Client: The target is 5-formyltetrahydrofolate cyclo-ligase from Alphaproteobacteria.

Target sequence: MTVTDLKAKMRKAASRRRATTDSSVANAACEHLVVAVREATGSTVSAYWPIRTEIDPRPAMHALAGSHELCLPVVQRKDQALKFRRWMPGTALVEGAFGAAIPRDRIELVPSILIVPLLAFDRRGGRLGYGGGHYDRTLEALRSRDNVTAIGFAYDIQECRDVPREPTDQLLDLVVTESGIKRFA

Starting minibinder: MKKKLTSEQKIVILEMIEDTYDKIRDYEYELFDSGISSESRKIIKAYIKANKKIIKALQKMLQ

Folding the sequences together gives this model.
Amino acid sequence: MTVTDLKAKMRKAASRRRATTDSSVANAACEHLVVAVREATGSTVSAYWPIRTEIDPRPAMHALAGSHELCLPVVQRKDQALKFRRWMPGTALVEGAFGAAIPRDRIELVPSILIVPLLAFDRRGGRLGYGGGHYDRTLEALRSRDNVTAIGFAYDIQECRDVPREPTDQLLDLVVTESGIKRFA
Amino acid sequence: MKKKLTSEQKIVILEMIEDTYDKIRDYEYELFDSGISSESRKIIKAYIKANKKIIKALQKMLQ
Repeated sequence: MTVTDLKAKMRKAASRRRATTDSSVANAACEHLVVAVREATGSTVSAYWPIRTEIDPRPAMHALAGSHELCLPVVQRKDQALKFRRWMPGTALVEGAFGAAIPRDRIELVPSILIVPLLAFDRRGGRLGYGGGHYDRTLEALRSRDNVTAIGFAYDIQECRDVPREPTDQLLDLVVTESGIKRFA
Repeated sequence: MKKKLTSEQKIVILEMIEDTYDKIRDYEYELFDSGISSESRKIIKAYIKANKKIIKALQKMLQ
């Protein structure tokens, strides 16, 4: 079985596990997320507007808006790193690629702290995403120029033993769940 | 009164929703290709719309 085939099977199983979790625990996870972001170096944070059954970071986004500049990812092209548009409470959102809401205002930021959605994660900071490679390309580009902190945000049930890795896959620095902050370095 | 779905039926419907989202994602990636014809773009957009309707119908079954 190839790494590609294994990842495809894992994505299907991980999507089901995430969809069955109790989403009310997101508030506790957001409390931990705010702590993790405040402890990280930098003042510009990318978050995400949740799609499908992703854990909702919006309570943390609102809590951080007074102390950090926030931004949301924008998919520009297939096989490209993400761009990020500034977000503030009250920002008008429009539909972007893959059903993701993006800021209508085109003010771009470069984040130093990234809150990264995922389907599964492991104890090494491996992350299983939807397969587009956008966050891997983004982290590679940002890390070549500066230190950044990649924070996975997920439910506890999304932890798995071993995420299949390719050499180009970028690791998370930590993961935040409802149970707390899980650091990998 | 609606007939209640079994746990097994709910799992199947959740999996169908996720599979349909994955199809939409694949089609949306095809729209990024600047080399496809305007006719092909029209067809792909129609597939996306149809699959979004399927998701709405499946989500309603879970309520």

Consultant: All structures and binding outcomes here come from a prediction model, not from measurement.

Client: The first mutant changes the binder's glutamate 18 to tyrosine and lysine 52 to leucine. Glu18 touches target Ser15 and forms a salt bridge with target Arg52, while Lys52 pairs with target Glu95. What happens?

Consultant: Predicted binding is much weaker, so the starting design remains the parent. The model finds no reliable pose, perhaps because both charge pairs are removed.

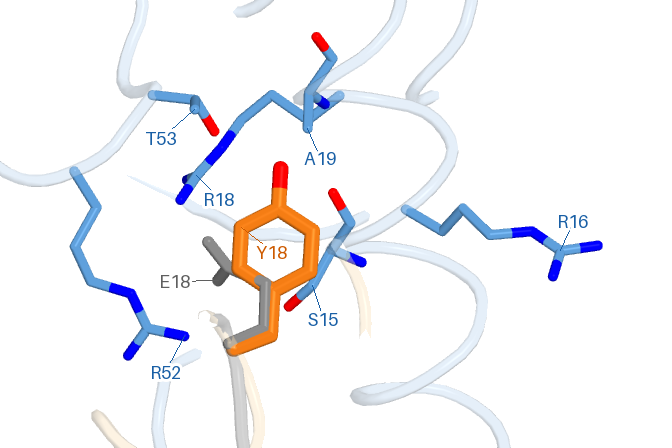
Glutamate 18 to tyrosine, overlaid on the parent's pose near target Ser15 and Arg52, with the old side chain gray, the new orange and target residues blue. In every panel, a dashed line is a polar contact in that particular model; some don't hold up in repeat predictions, and the text doesn't count them.

Client: What about glutamate 18 to aspartate, glutamate 28 to valine, tyrosine 29 to phenylalanine and phenylalanine 32 to tyrosine? The last three positions all touch target Phe98, and Tyr29 hydrogen-bonds to target His134.

Consultant: This is a poorer predicted binder, and it is dropped. Its placement is uncertain, though losing the hydrogen-bonding groups of Glu28 and Tyr29 could contribute.

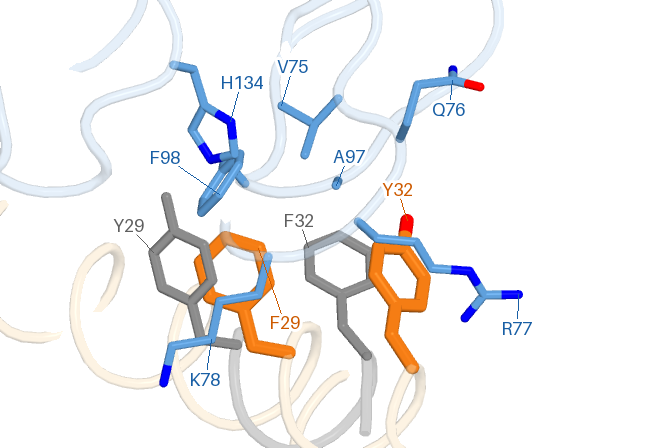
Phenylalanine 32 to tyrosine and tyrosine 29 to phenylalanine, near target Lys78, Phe98 and His134.

Client: And glutamate 15 to aspartate with phenylalanine 32 to methionine? Glu15 grazes target Arg16, and Phe32 lies against target Val75, Arg77, Lys78 and Phe98.

Consultant: Predicted affinity is much higher, and this becomes the parent. Asp15 touches target Lys12 and forms a salt bridge with Arg16, while Met32 keeps the ring's neighbors except Lys78. The binder's Arg25 gains a hydrogen bond to the target's Tyr130 backbone, though its Asp22 loses a bridge to target Arg52. The shorter acid may fit the basic helix better, or flexible methionine may suit the loop.

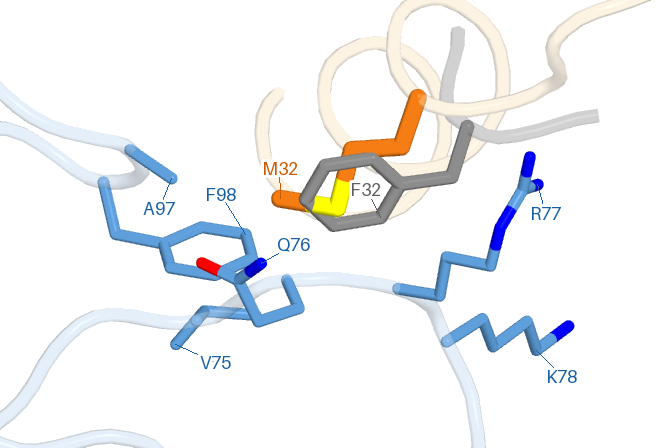
Phenylalanine 32 to methionine, beside target Val75, Arg77 and Phe98.

Client: Take leucine 14 to arginine and tyrosine 21 to phenylalanine. Leu14 rests on target Arg16, and Tyr21 on target Arg52.

Consultant: The calculation disfavors the pair, so the parent stays. Phe21 still meets Arg52, but Arg14 only brushes target Ala19. A positive charge probably sits poorly beside Arg16.

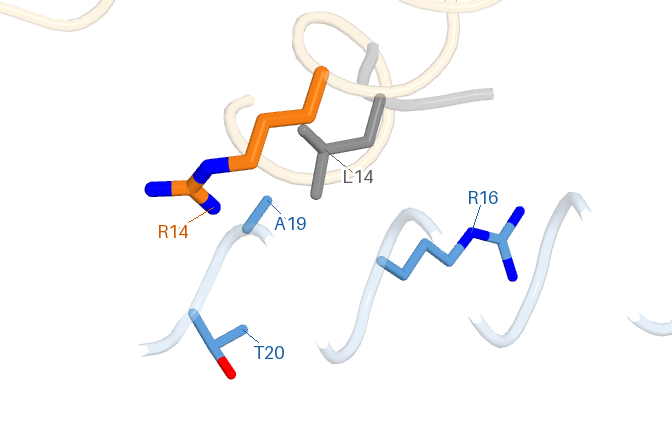
Leucine 14 to arginine, near target Arg16, Ala19 and Thr20.

Client: How about tyrosine 29 to glutamate and serine 34 to leucine? Tyr29 contacts target Lys78, Phe98 and His134, while Ser34, in a binder loop, hardly reaches target Arg77.

Consultant: By the model, this mutant is far less likely to bind, and it is discarded. No dependable pose emerges. Tyr29 has more contacts to lose, making it the likelier cause.

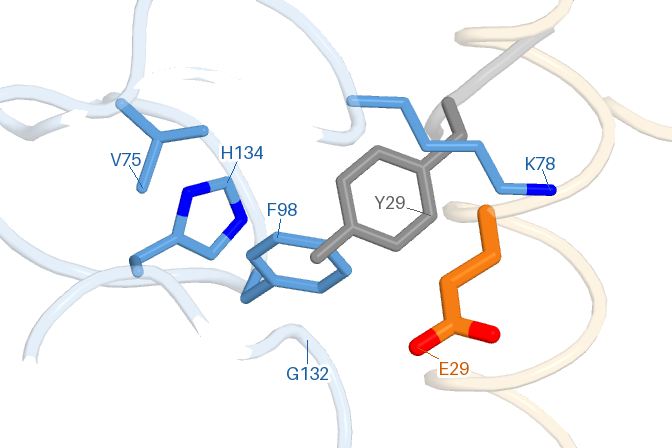
Tyrosine 29 to glutamate, near target Lys78, Phe98 and His134.

Client: Suppose we change tyrosine 29 to arginine, at that same site, and isoleucine 11 to methionine, where Ile11 leans on target Arg16?

Consultant: Predicted binding is again much weaker, and the parent stands. The binder has no settled position. Arginine may replace the ring poorly and repel target Lys78.

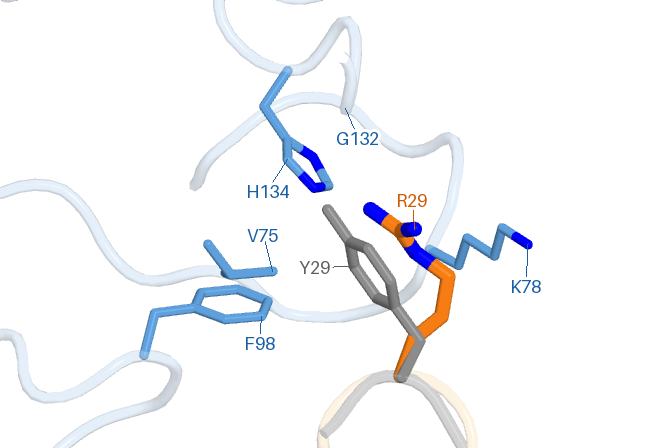
Tyrosine 29 to arginine, overlaid on the parent's pose near target Lys78, Phe98 and His134.

Client: Consider leucine 14 to threonine, tyrosine 21 to tryptophan, arginine 25 to tyrosine and methionine 32 to phenylalanine. On the target, the old residues touch Arg16, Arg52, Phe98 and the Val75 loop, respectively.

Consultant: The result is a far poorer predicted binder, which is set aside. Thr14 barely reaches target Ala19 and leaves Arg16. Trp21 stays on target Arg52, Tyr25 trades the backbone bond to target Tyr130 for one to Gly132, and Phe32 regains target Lys78. These contacts don't explain so large a drop.

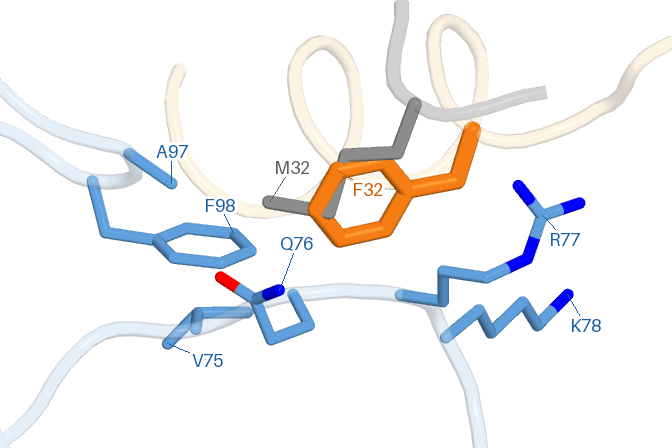
Methionine 32 to phenylalanine, beside target Val75, Arg77, Lys78 and Phe98.

Client: What of isoleucine 11 to tyrosine with arginine 25 to tyrosine? Ile11 touches target Arg16, and Arg25 touches target Phe98 and bonds to the Tyr130 backbone.

Consultant: Predicted affinity is lower, so neither is kept. Tyr11 still touches Arg16, and Tyr25 keeps Phe98 but now hydrogen-bonds to target Arg52. Rigid rings may fit these positions less comfortably.

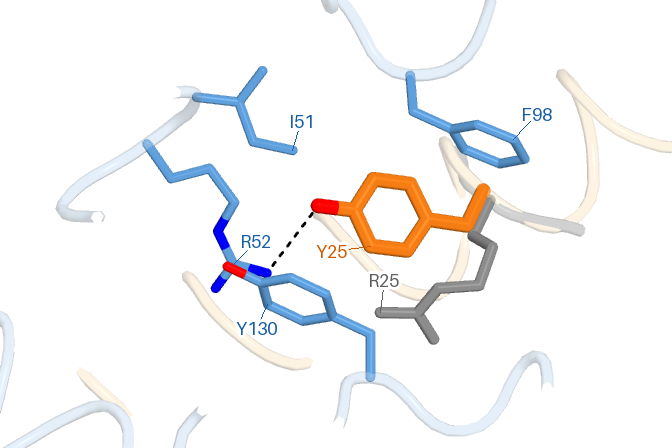
Arginine 25 to tyrosine, near target Arg52, Phe98 and Tyr130.

Client: And glutamate 18 to aspartate with tyrosine 29 to phenylalanine? Glu18 bonds to target Ser15 and Arg52, and Tyr29 to target His134.

Consultant: This mutant is disfavored by the calculation and is not adopted. Asp18 keeps Ser15 but loses Arg52, which the binder's Asp22 picks up. Phe29 keeps its packing but has no hydroxyl for His134. Either loss could matter.

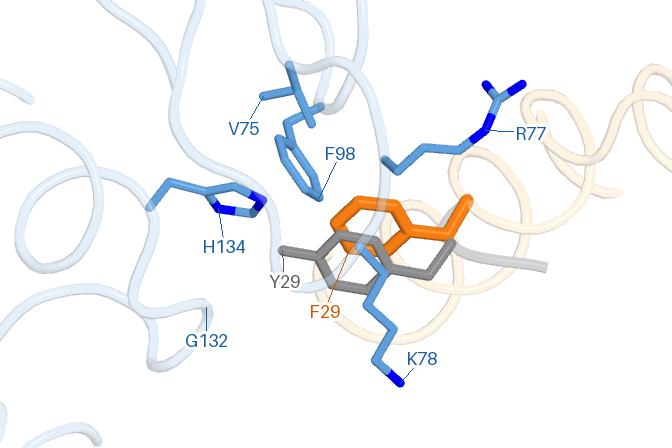
Tyrosine 29 to phenylalanine, beside target Lys78, Phe98 and His134.

Client: Now aspartate 15 to glutamate and tyrosine 29 to glutamate? Asp15 meets target Lys12 and Arg16, and Tyr29 sits among target Lys78, Phe98 and His134.

Consultant: The model makes binding far less likely, leaving the parent unchanged. Glu15 touches Arg16 without the salt bridge, and Glu29 retains only Phe98. Both ends of the binding helix seem to lose their grip.

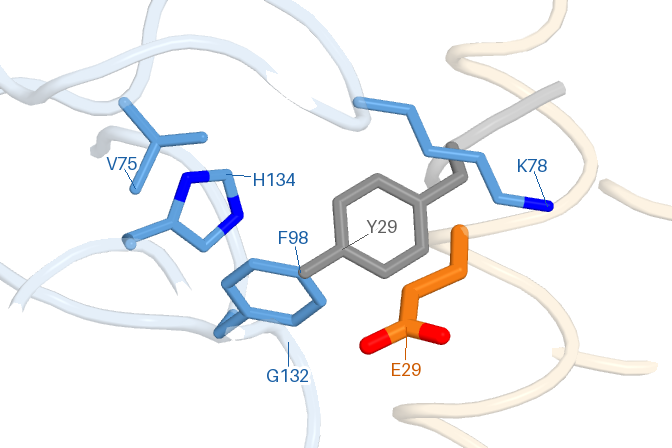
Tyrosine 29 to glutamate, with target Lys78, Phe98 and His134.

Client: What happens with glutamate 18 to lysine and tyrosine 21 to tryptophan? Both old residues contact target Arg52.

Consultant: Predicted binding falls sharply, and the mutant is dropped. There is no trustworthy pose, but putting a positive charge opposite Arg52 plausibly turns attraction into repulsion.

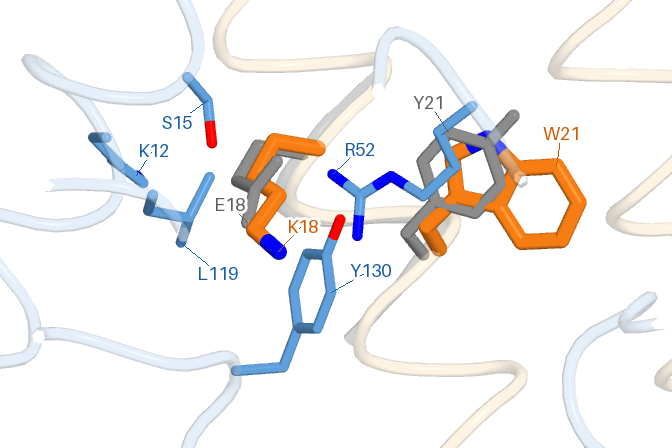
Glutamate 18 to lysine and tyrosine 21 to tryptophan, overlaid on the parent's pose near target Ser15 and Arg52.

Client: Try aspartate 19 to asparagine, arginine 25 to serine, glutamate 28 to aspartate and tyrosine 29 to glutamine. Asp19 pairs with target Lys12, and the other three touch target Phe98.

Consultant: Predicted affinity is far lower, so the parent holds. The model cannot place this binder with confidence. Losing a charge pair and much of the packing around Phe98 may be responsible.

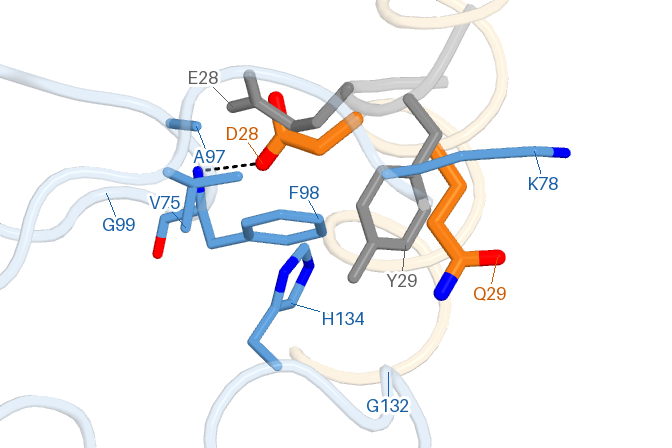
Tyrosine 29 to glutamine and glutamate 28 to aspartate, near target Ala97, Phe98 and His134.

Client: How about valine 12 to aspartate, tyrosine 21 to tryptophan, arginine 25 to glutamine and glutamate 28 to aspartate? Val12 has no steady contact, Tyr21 touches target Arg52, and Arg25 and Glu28 touch target Phe98.

Consultant: This is a better predicted binder and becomes the parent. Trp21 adds target Gly99, while Asp28 adds target Ala97 and hydrogen-bonds to the Phe98 backbone. Gln25 keeps Phe98 but gives up the bond to target Tyr130, and Asp12 makes no lasting contact. The binder's Asp22 regains target Arg52. A closer fit around Phe98 may explain the gain, but Trp21 and Asp28 also appear in disfavored mutants, so context seems to matter.

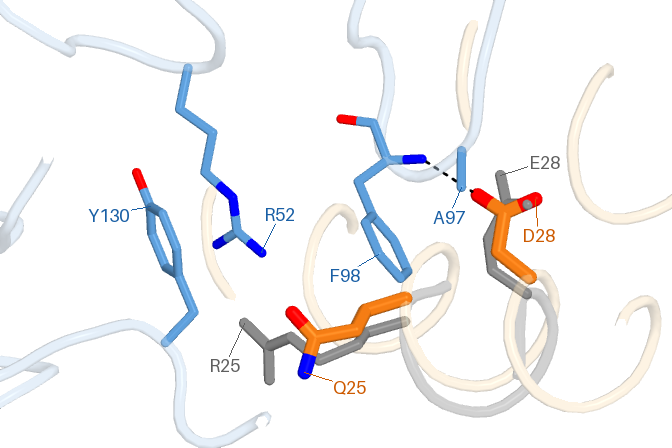
Arginine 25 to glutamine and glutamate 28 to aspartate, beside target Ala97 and Phe98.

Client: And aspartate 15 to tyrosine with glutamate 18 to aspartate? These acids form salt bridges with target Arg16 and Arg52, respectively.

Consultant: The calculation strongly disfavors them, and neither is kept. Asp18 still reaches Arg52, while Tyr15 lies on target Arg16 and Thr20 without a salt bridge. New charge pairs form elsewhere, but the binder's Ile11 loses target Arg16 and its Trp21 loses target Gly99. The bulky ring may shift the helix.

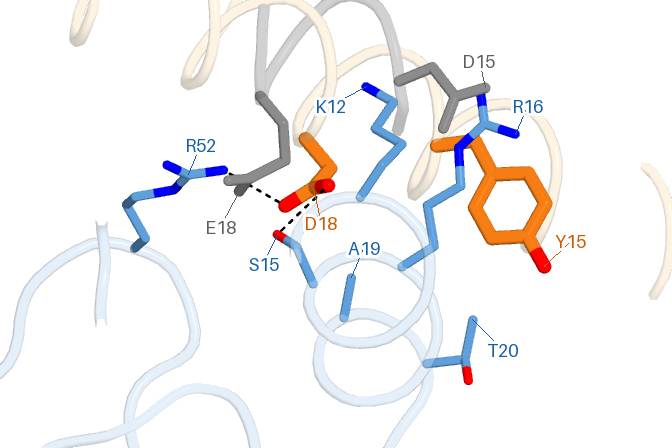
Glutamate 18 to aspartate and aspartate 15 to tyrosine, near target Arg16, Thr20 and Arg52.

Client: What about isoleucine 11 to leucine and leucine 14 to isoleucine? Ile11 touches target Arg16, and Leu14 now rests on target Ala19.

Consultant: Predicted binding is stronger, making this the parent. Leu11 keeps Arg16, and Ile14 covers both Arg16 and Ala19. Target Lys12 switches its salt bridge from the binder's Asp19 to Asp15. The altered branching probably fits the nonpolar stem of Arg16 more snugly.

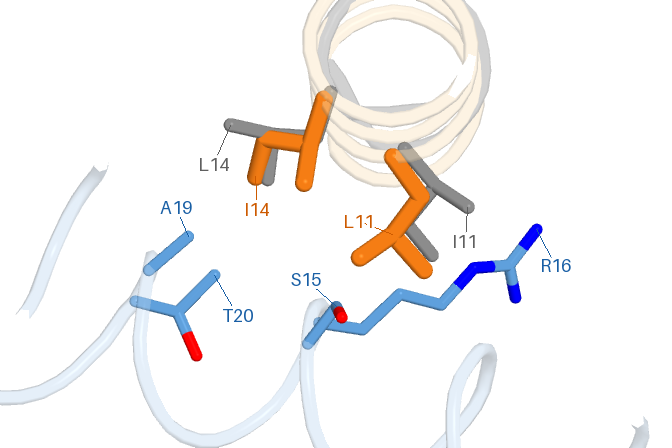
Leucine 14 to isoleucine and isoleucine 11 to leucine, beside target Arg16 and Ala19.

Client: And aspartate 22 to glutamate with aspartate 28 to serine? Asp22 pairs with target Arg52, and Asp28 touches target Ala97 and bonds to the Phe98 backbone.

Consultant: By the model, this mutant is less likely to bind, so the parent stays. Glu22 only grazes Arg52, Ser28 merely touches Phe98, and the binder's Trp21 loses target Gly99. Both aspartates appear to have a suitable reach for their partners.

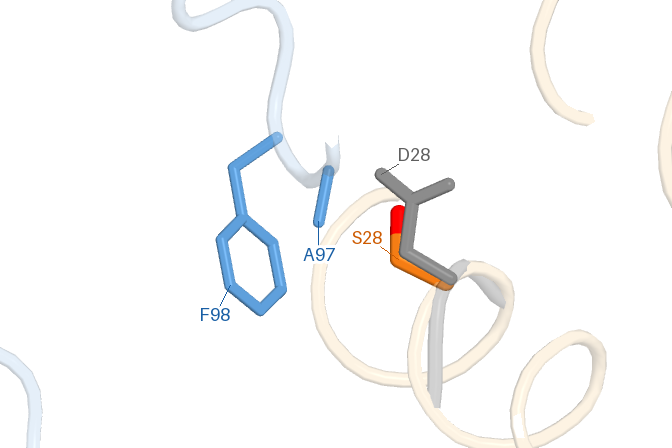
Aspartate 28 to serine, beside target Ala97 and Phe98.

Client: Which design is best overall?

Consultant: The current parent, carrying Leu11, Asp12, Ile14, Asp15, Trp21, Gln25, Asp28 and Met32. It is a far better predicted binder than the start, with a confidently modelled interface.

Final sequence: MKKKLTSEQKLDIIDMIEDTWDKIQDYDYELMDSGISSESRKIIKAYIKANKKIIKALQKMLQ

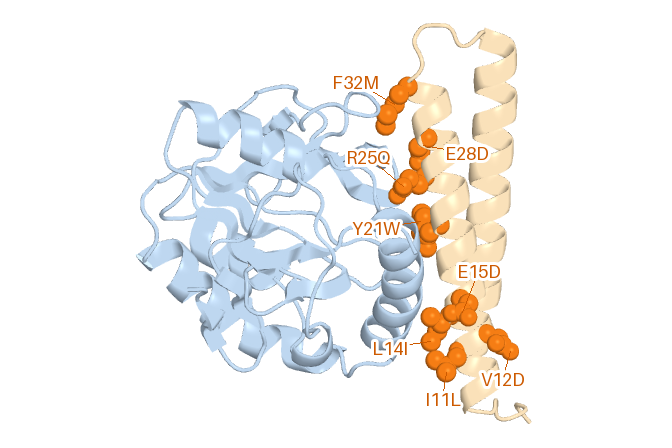
The final complex, with the target pale blue, the binder pale orange and side chains that differ from the start as orange spheres.

Client: What does this target want from a binder?

Consultant: The predictions favor one helix with acids facing the target's basic residues: Asp15 for Lys12 and Arg16, and Glu18 and Asp22 for Arg52. Aliphatic Leu11 and Ile14 cover target Arg16, with Ile14 also on Ala19. Further along, the binder's Trp21, Gln25, Asp28 and Tyr29 surround target Phe98, with Asp28 bonding to its backbone and Tyr29 to target His134. Met32 rests on target Val75 and Arg77, and Lys52, on the binder's second helix, pairs with target Glu95.

Mutations always come in groups here, so single effects are inferred. Still, the predictions argue against positive charges at binder positions 14 and 18, tyrosine at 15 or 25, and changing the length of the acids at 15, 18 and 22. Every mutant that replaces Glu18 or Tyr29 is a poorer predicted binder.